Engineer: The target is the SpaA-like prealbumin fold domain-containing protein from Clostridium: MNDTFSEVDSQSTDNANGEIIVTSVLGSGENELLQGVKINLYKINGLSPVLIESKITDEEGKVIFGGIENGCYRIIEIIDKRYFEKPKYTKWNEITIDDANKKQNLVVINKIKKLAAQNEHRI

The starting design is this minibinder: MSEAERERQLERLIRELREIFARNPGSSAETLRDLLYMLLMRAPTEEVQRKLYRVFRPFLREWRARRRARQ

Backbone model:
Amino acid sequence: MNDTFSEVDSQSTDNANGEIIVTSVLGSGENELLQGVKINLYKINGLSPVLIESKITDEEGKVIFGGIENGCYRIIEIIDKRYFEKPKYTKWNEITIDDANKKQNLVVINKIKKLAAQNEHRI
Amino acid sequence: MSEAERERQLERLIRELREIFARNPGSSAETLRDLLYMLLMRAPTEEVQRKLYRVFRPFLREWRARRRARQ
Repeated sequence: MNDTFSEVDSQSTDNANGEIIVTSVLGSGENELLQGVKINLYKINGLSPVLIESKITDEEGKVIFGGIENGCYRIIEIIDKRYFEKPKYTKWNEITIDDANKKQNLVVINKIKKLAAQNEHRI
Repeated sequence: MSEAERERQLERLIRELREIFARNPGSSAETLRDLLYMLLMRAPTEEVQRKLYRVFRPFLREWRARRRARQ
């Protein structure tokens, strides 16, 4: 029967219309939007993730990655470990873009290290 | 130490930092950013860290813009 039709090629390049929004915050209670932080987007391909794009958070603490193909991605925030604790991602830092999930949001929570000083809280 | 004494200390520190940052327009943006972060590490609470960061966030944007213009 029928008809073979020339189906659309279903190899994962068909709709580069995904969007990943990353918000970086400074906080553990009332969050402050953390600008000036580097966010790297990697596409996961099984063995070695490939760096797709690198952006810096804006005044609202946001980076927007647009034009994203369907696939699996990893977000890594690059922050100065001298001053900041390891970032915490509100979900896993791996994100899937597919036809049902074209727009994804991720929040990265950052905490500044505290110096342990003998008299720090006595002054 | 009372809450009022802590608030006076915070206000004094913020004022001094603003003057330091204003008087050093030629300093690198990285140096000024590092000074801010080192100060935040010494803050007595996360609330004070957040308040300090909020005060200086506009200057971080300005300093980063000056760095890009120089490169």

Analyst: Every structure and every effect on binding here is predicted by calculation, not measured.

Engineer: What do M41L and R54Q do to the binder?

Analyst: The mutant ranks lower than the starting design, our template. It branches a side chain in helix 2 and removes a charge from helix 3, but neither design docks reliably, so contacts cannot explain the difference.

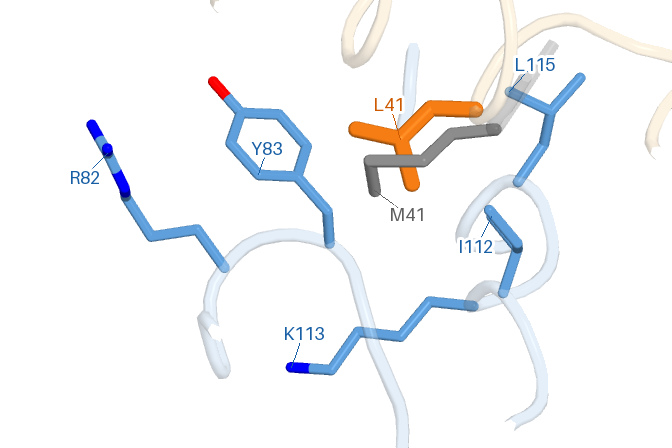
M41L near target Tyr83, Ile112 and Leu115, with the old side chain gray, the new one orange and target residues blue. The close-ups each come from a single predicted structure, whose polar contacts are dashed; the discussion ignores those that don't recur across predictions.

Engineer: And M41I with Q49L?

Analyst: That is also a predicted loss. Isoleucine stiffens the side chain at 41 and leucine replaces an amide in helix 3, yet the binding mode stays uncertain.

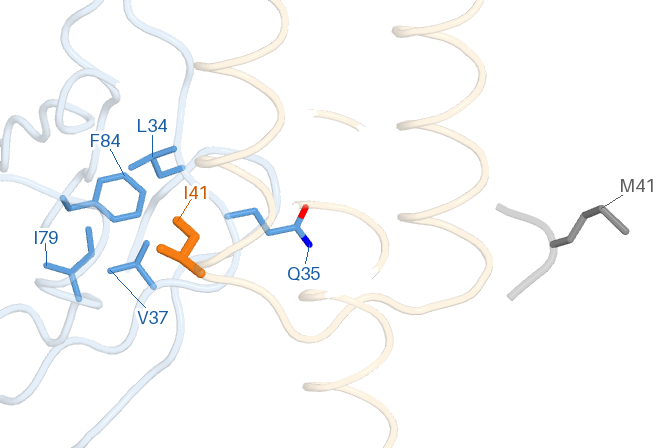
M41I near target Leu34, Val37 and Phe84, with the template overlaid on the mutant's pose.

Engineer: How about Q9R, Y37Q, Q49L and R50D?

Analyst: The calculation disfavors them. They span all three helices, removing a ring and reversing a charge, and without a trustworthy complex none can be singled out.

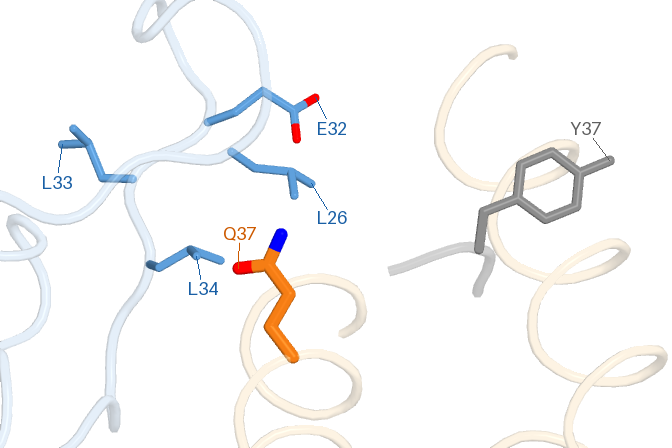
Y37Q near target Leu26, Glu32 and Leu34, with the template overlaid on the mutant's pose.

Engineer: What about R50Y, R54N, R61M and R64H?

Analyst: The ranking is essentially unchanged. Helix 3 sheds much of its positive charge, but the docking remains unresolved, so we keep the starting template.

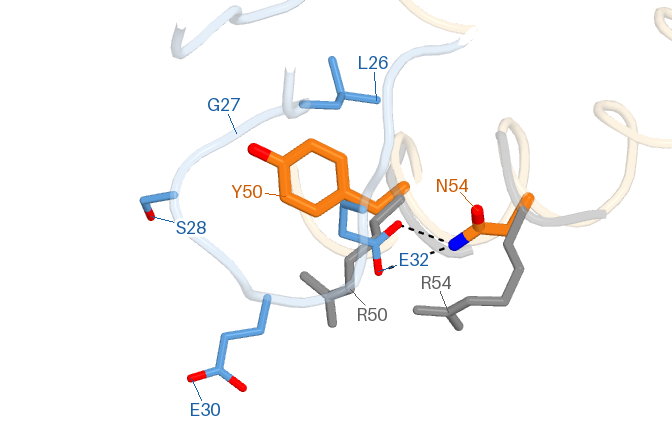
R50Y and R54N near target Leu26, Glu30 and Glu32.

Engineer: What happens with D34Q and R57K?

Analyst: This mutant is expected to be a much stronger binder and becomes the template. A well-defined complex appears, with binder Gln34 in helix 2 against target Tyr83, and Lys57 in helix 3 hydrogen bonding to the backbone of target Glu59. A neutral amide may suit that aromatic neighbor better than aspartate, though the two effects cannot be separated.

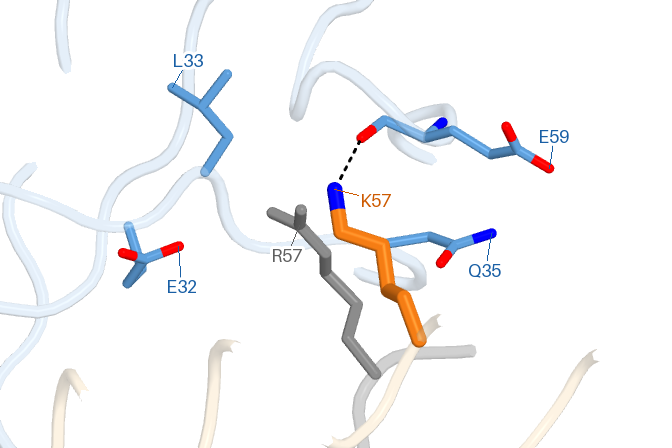
R57K near target Glu32, Gln35 and Glu59.

Engineer: Now L40F, E46R, Q49H and Y53L?

Analyst: They rank far lower, and the docking becomes unreliable. In the template, binder Leu40 and Gln49 rest on target Ile112, while Glu46 forms a salt bridge with target Lys111. Binder Tyr53 lies against target Leu26, Glu32 and Leu34 and hydrogen bonds to the backbone of Leu33 and Gln35. Leucine cannot supply those bonds, and arginine could repel Lys111; either might contribute.

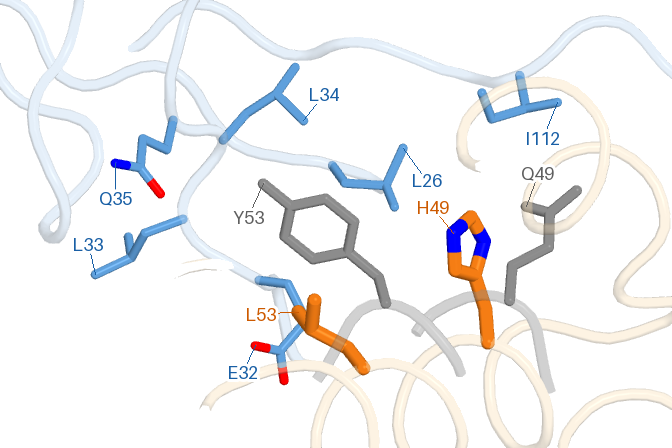
Y53L and Q49H near target Leu26, Leu34 and Ile112, with the mutant overlaid on the template's pose.

Engineer: What of E46W and Q49Y?

Analyst: The predicted loss is large, with no settled binding mode. Tryptophan removes the charge that pairs with target Lys111, and tyrosine may be too bulky where glutamine meets target Ile112.

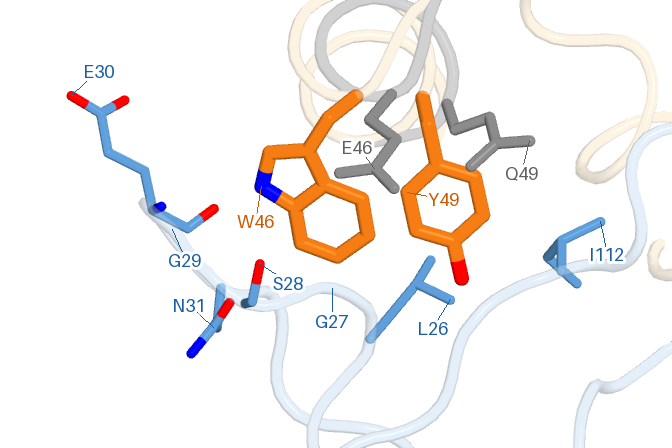
Q49Y and E46W near target Leu26, Glu30 and Ile112, with the mutant overlaid on the template's pose.

Engineer: How do L32M and L40M compare?

Analyst: The calculation favors them, and both enter the template. In helix 2, position 32 has no lasting target contact either way, while Met40 keeps leucine's contact with target Ile112. Binder Arg33 gains contact with target Gly36, and binder Arg61 loses its salt bridge to target Glu59. Flexible methionine may fit more easily, but the contacts offer no clear explanation.

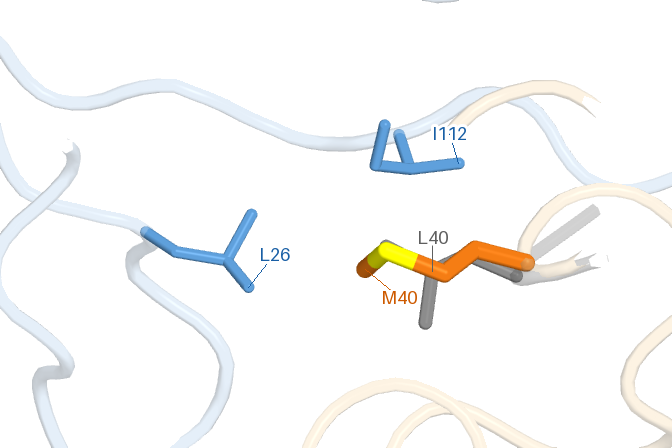
L40M beside target Leu26 and Ile112.

Engineer: And Q9V with Y53D?

Analyst: That makes a much poorer predicted binder, whose placement is uncertain. Gln9 in helix 1 is not part of the interface, so suspicion falls on Y53D. It replaces a ring lying against target Leu26 and Leu34 with a short acid that could repel target Glu32.

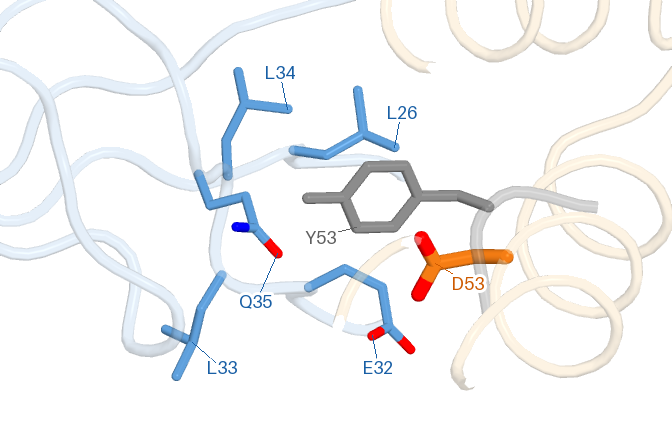
Y53D near target Leu26, Glu32 and Leu34, with the mutant overlaid on the template's pose.

Engineer: What do Q34L and Q49T give?

Analyst: The pair is strongly disfavored. Binder Leu34 still touches target Tyr83, while Thr49 trades contact with target Ile112 for a hydrogen bond to Lys114. Binder Tyr37 also loses Ile112, although Met40 gains target Leu26 and Arg61 gains target Glu59. Weaker packing around Ile112 may matter, but this mutant alone cannot assign blame.

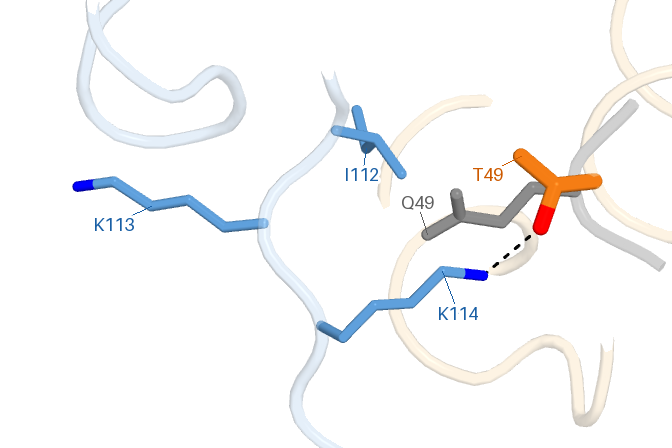
Q49T beside target Ile112, Lys113 and Lys114.

Engineer: What about R12Y?

Analyst: It ranks about level, so the template stands. Neither side chain at this helix 1 position holds on to the target. Binder Met40 picks up target Leu26, without an evident benefit.

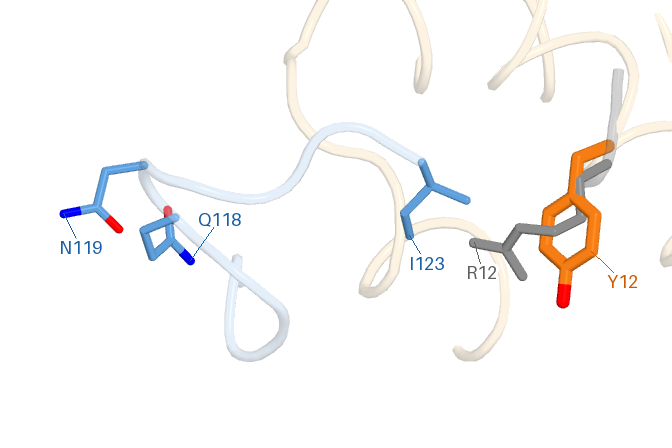
R12Y with target Gln118, Asn119 and Ile123.

Engineer: And Q49T alone?

Analyst: It is a predicted gain, and we carry it forward. Thr49 keeps glutamine's contact with target Ile112 and adds a hydrogen bond to Lys114, as suits a small side chain bearing both a methyl and a hydroxyl. Binder Met40 gains target Leu26 and a backbone hydrogen bond to Lys114, and Met41 reaches Ile112, although binder Glu46 loses its salt bridge to Lys111. The comparison implicates Q34L in the earlier pair's loss.

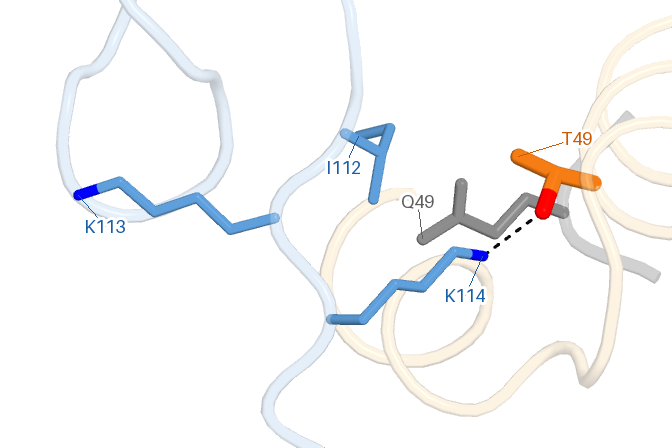
Q49T with target Ile112, Lys113 and Lys114.

Engineer: What happens with L36V and P58V?

Analyst: The mutant ranks much lower and no longer docks convincingly. Neither binder position maintains a target contact, so the interface does not explain this. Valine is a weak helix former, and the changes may disturb helices 2 and 3.

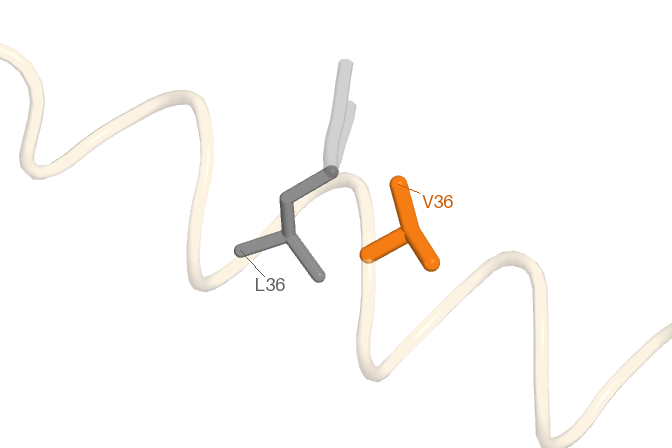
L36V, with no target residue close enough to be drawn.

Engineer: How about Y37V and M40Y?

Analyst: We expect a far weaker binder, with no dependable pose. Binder Tyr37 spans target Tyr83, Phe84 and Ile112, a patch valine is probably too short to cover. Tyrosine at 40 may crowd the space methionine fills against target Leu26 and Ile112.

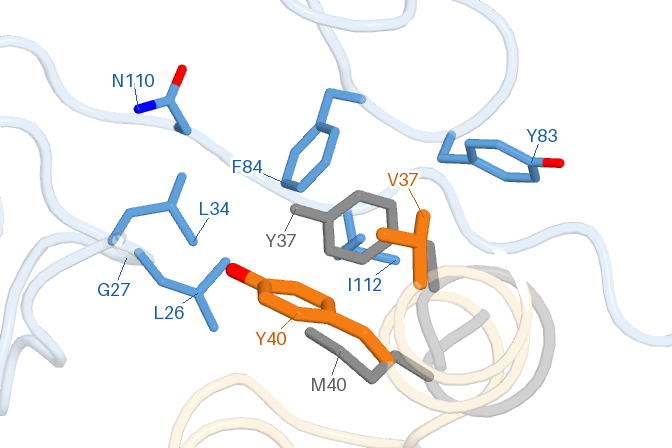
Y37V and M40Y near target Leu26, Tyr83, Phe84 and Ile112, with the mutant overlaid on the template's pose.

Engineer: And T45V, R54M, K57R and R61Y?

Analyst: Together they bring a steep predicted loss and leave the complex ill defined. Binder Arg54 and Arg61 can no longer form their salt bridges with target Glu32 and Glu59, a plausible cost. The other contacts are marginal: Thr45, in the binder's loop, grazes target Lys114, and Lys57 brushes target Leu33 and Gln35.

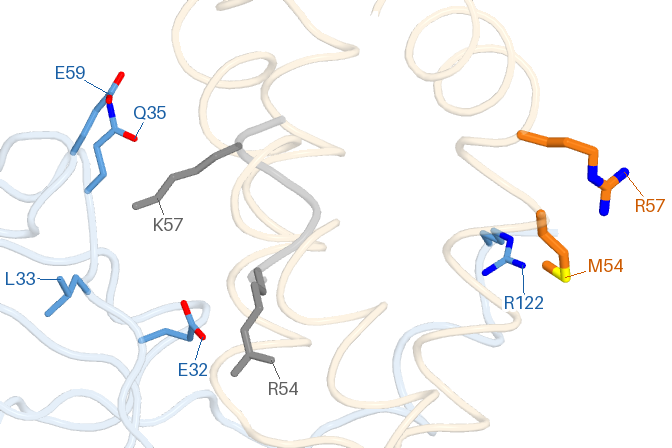
K57R and R54M near target Glu32, Gln35 and Glu59, with the mutant overlaid on the template's pose.

Engineer: What about M38K, E47S, W63H and R64E?

Analyst: This is a better predicted binder and becomes the template. Lys38 in helix 2 lies against target Tyr83, as methionine does, and could offer the ring a positive charge as well as a hydrocarbon stem. The helix 3 substitutions sit outside the interface before and after, and the source of the gain is unresolved.

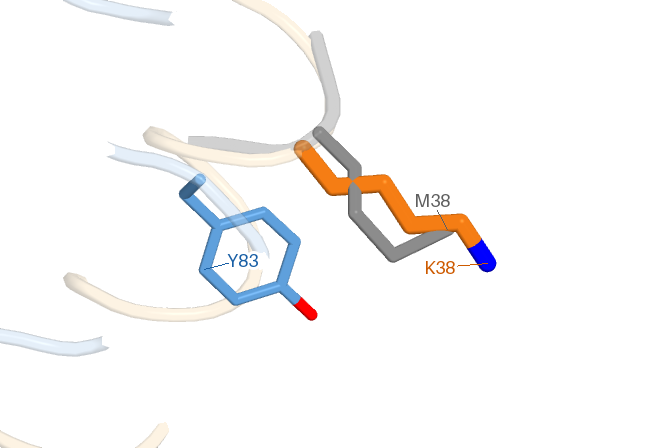
M38K beside target Tyr83.

Engineer: What do M41Y and E46W do?

Analyst: The calculation disfavors them heavily. Tyr41 retains target Tyr83 and Ile112 and touches Lys114, but gives up methionine's contacts with Lys113 and Leu115, including a backbone-to-backbone hydrogen bond with Leu115. Binder Glu46, paired again with target Lys111 in this template, becomes a tryptophan against target Leu26 and Gly27. Binder Tyr37 also loses Ile112, and Arg50 its bond to the target Glu30 backbone. The rings may displace the binder.

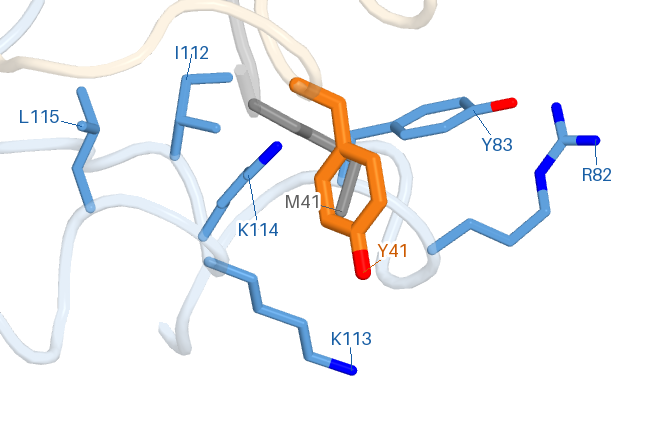
M41Y near target Tyr83, Ile112, Lys114 and Leu115.

Engineer: And Q34L, M40N, Y53I and R54T?

Analyst: The mutant ranks far below the template, and its docking is unclear. Binder Gln34 only skims target Asp80, Arg82 and Tyr83, a partly charged edge that may suit leucine poorly. Asparagine at 40 is short and polar for target Leu26 and Ile112, isoleucine lacks Tyr53's hydroxyl, and threonine cannot replace Arg54's salt bridges to target Glu30 and Glu32. Any of these could contribute.

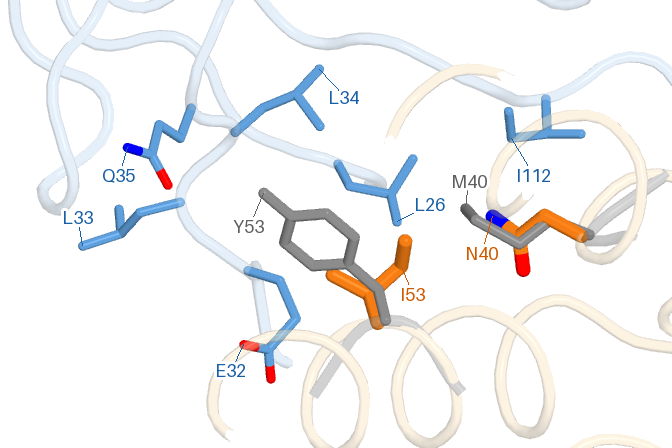
Y53I and M40N near target Leu26, Leu34 and Ile112, with the mutant overlaid on the template's pose.

Engineer: Which design comes out best?

Analyst: The one carrying L32M, D34Q, M38K, L40M, E47S, Q49T, R57K, W63H and R64E. It ranks far above the start and has a confidently predicted interface.

Its sequence is: MSEAERERQLERLIRELREIFARNPGSSAETMRQLLYKLMMRAPTESVTRKLYRVFKPFLREHEARRRARQ

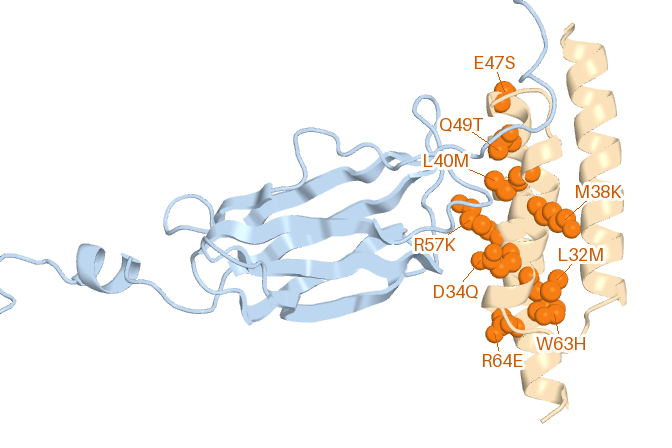
The final complex, with the target pale blue, the binder pale orange and side chains that differ from the start as orange spheres.

Engineer: So what does this target want from a binder?

Analyst: The predictions favor hydrophobic cover for a site made mostly of loops. In helix 2, binder Tyr37 spans target Tyr83, Phe84 and Ile112, flexible Met40 and Met41 flank Ile112, and Lys38 meets Tyr83. Backbone groups of binder Met40 and Ala43 hydrogen bond to target Lys114, and that of Met41 to Leu115. Glutamine is preferred to leucine at binder position 34.

In helix 3, they favor small, polar Thr49 at target Ile112 and Lys114, the clearest single gain, and Tyr53, whose ring meets the strand residue Leu26 while its hydroxyl can bond to the target backbone. Charges complement the edges: binder Glu46 pairs with target Lys111, Arg54 with Glu30 and Glu32, and Lys57 with Glu32, while Arg50 bonds to the Glu30 backbone.

They argue against replacing either tyrosine, putting rings at binder positions 40, 41, 46 or 49, stripping the bridging charges, or combining valines at 36 and 58. Those warnings come from combined substitutions, so each position's share remains an inference.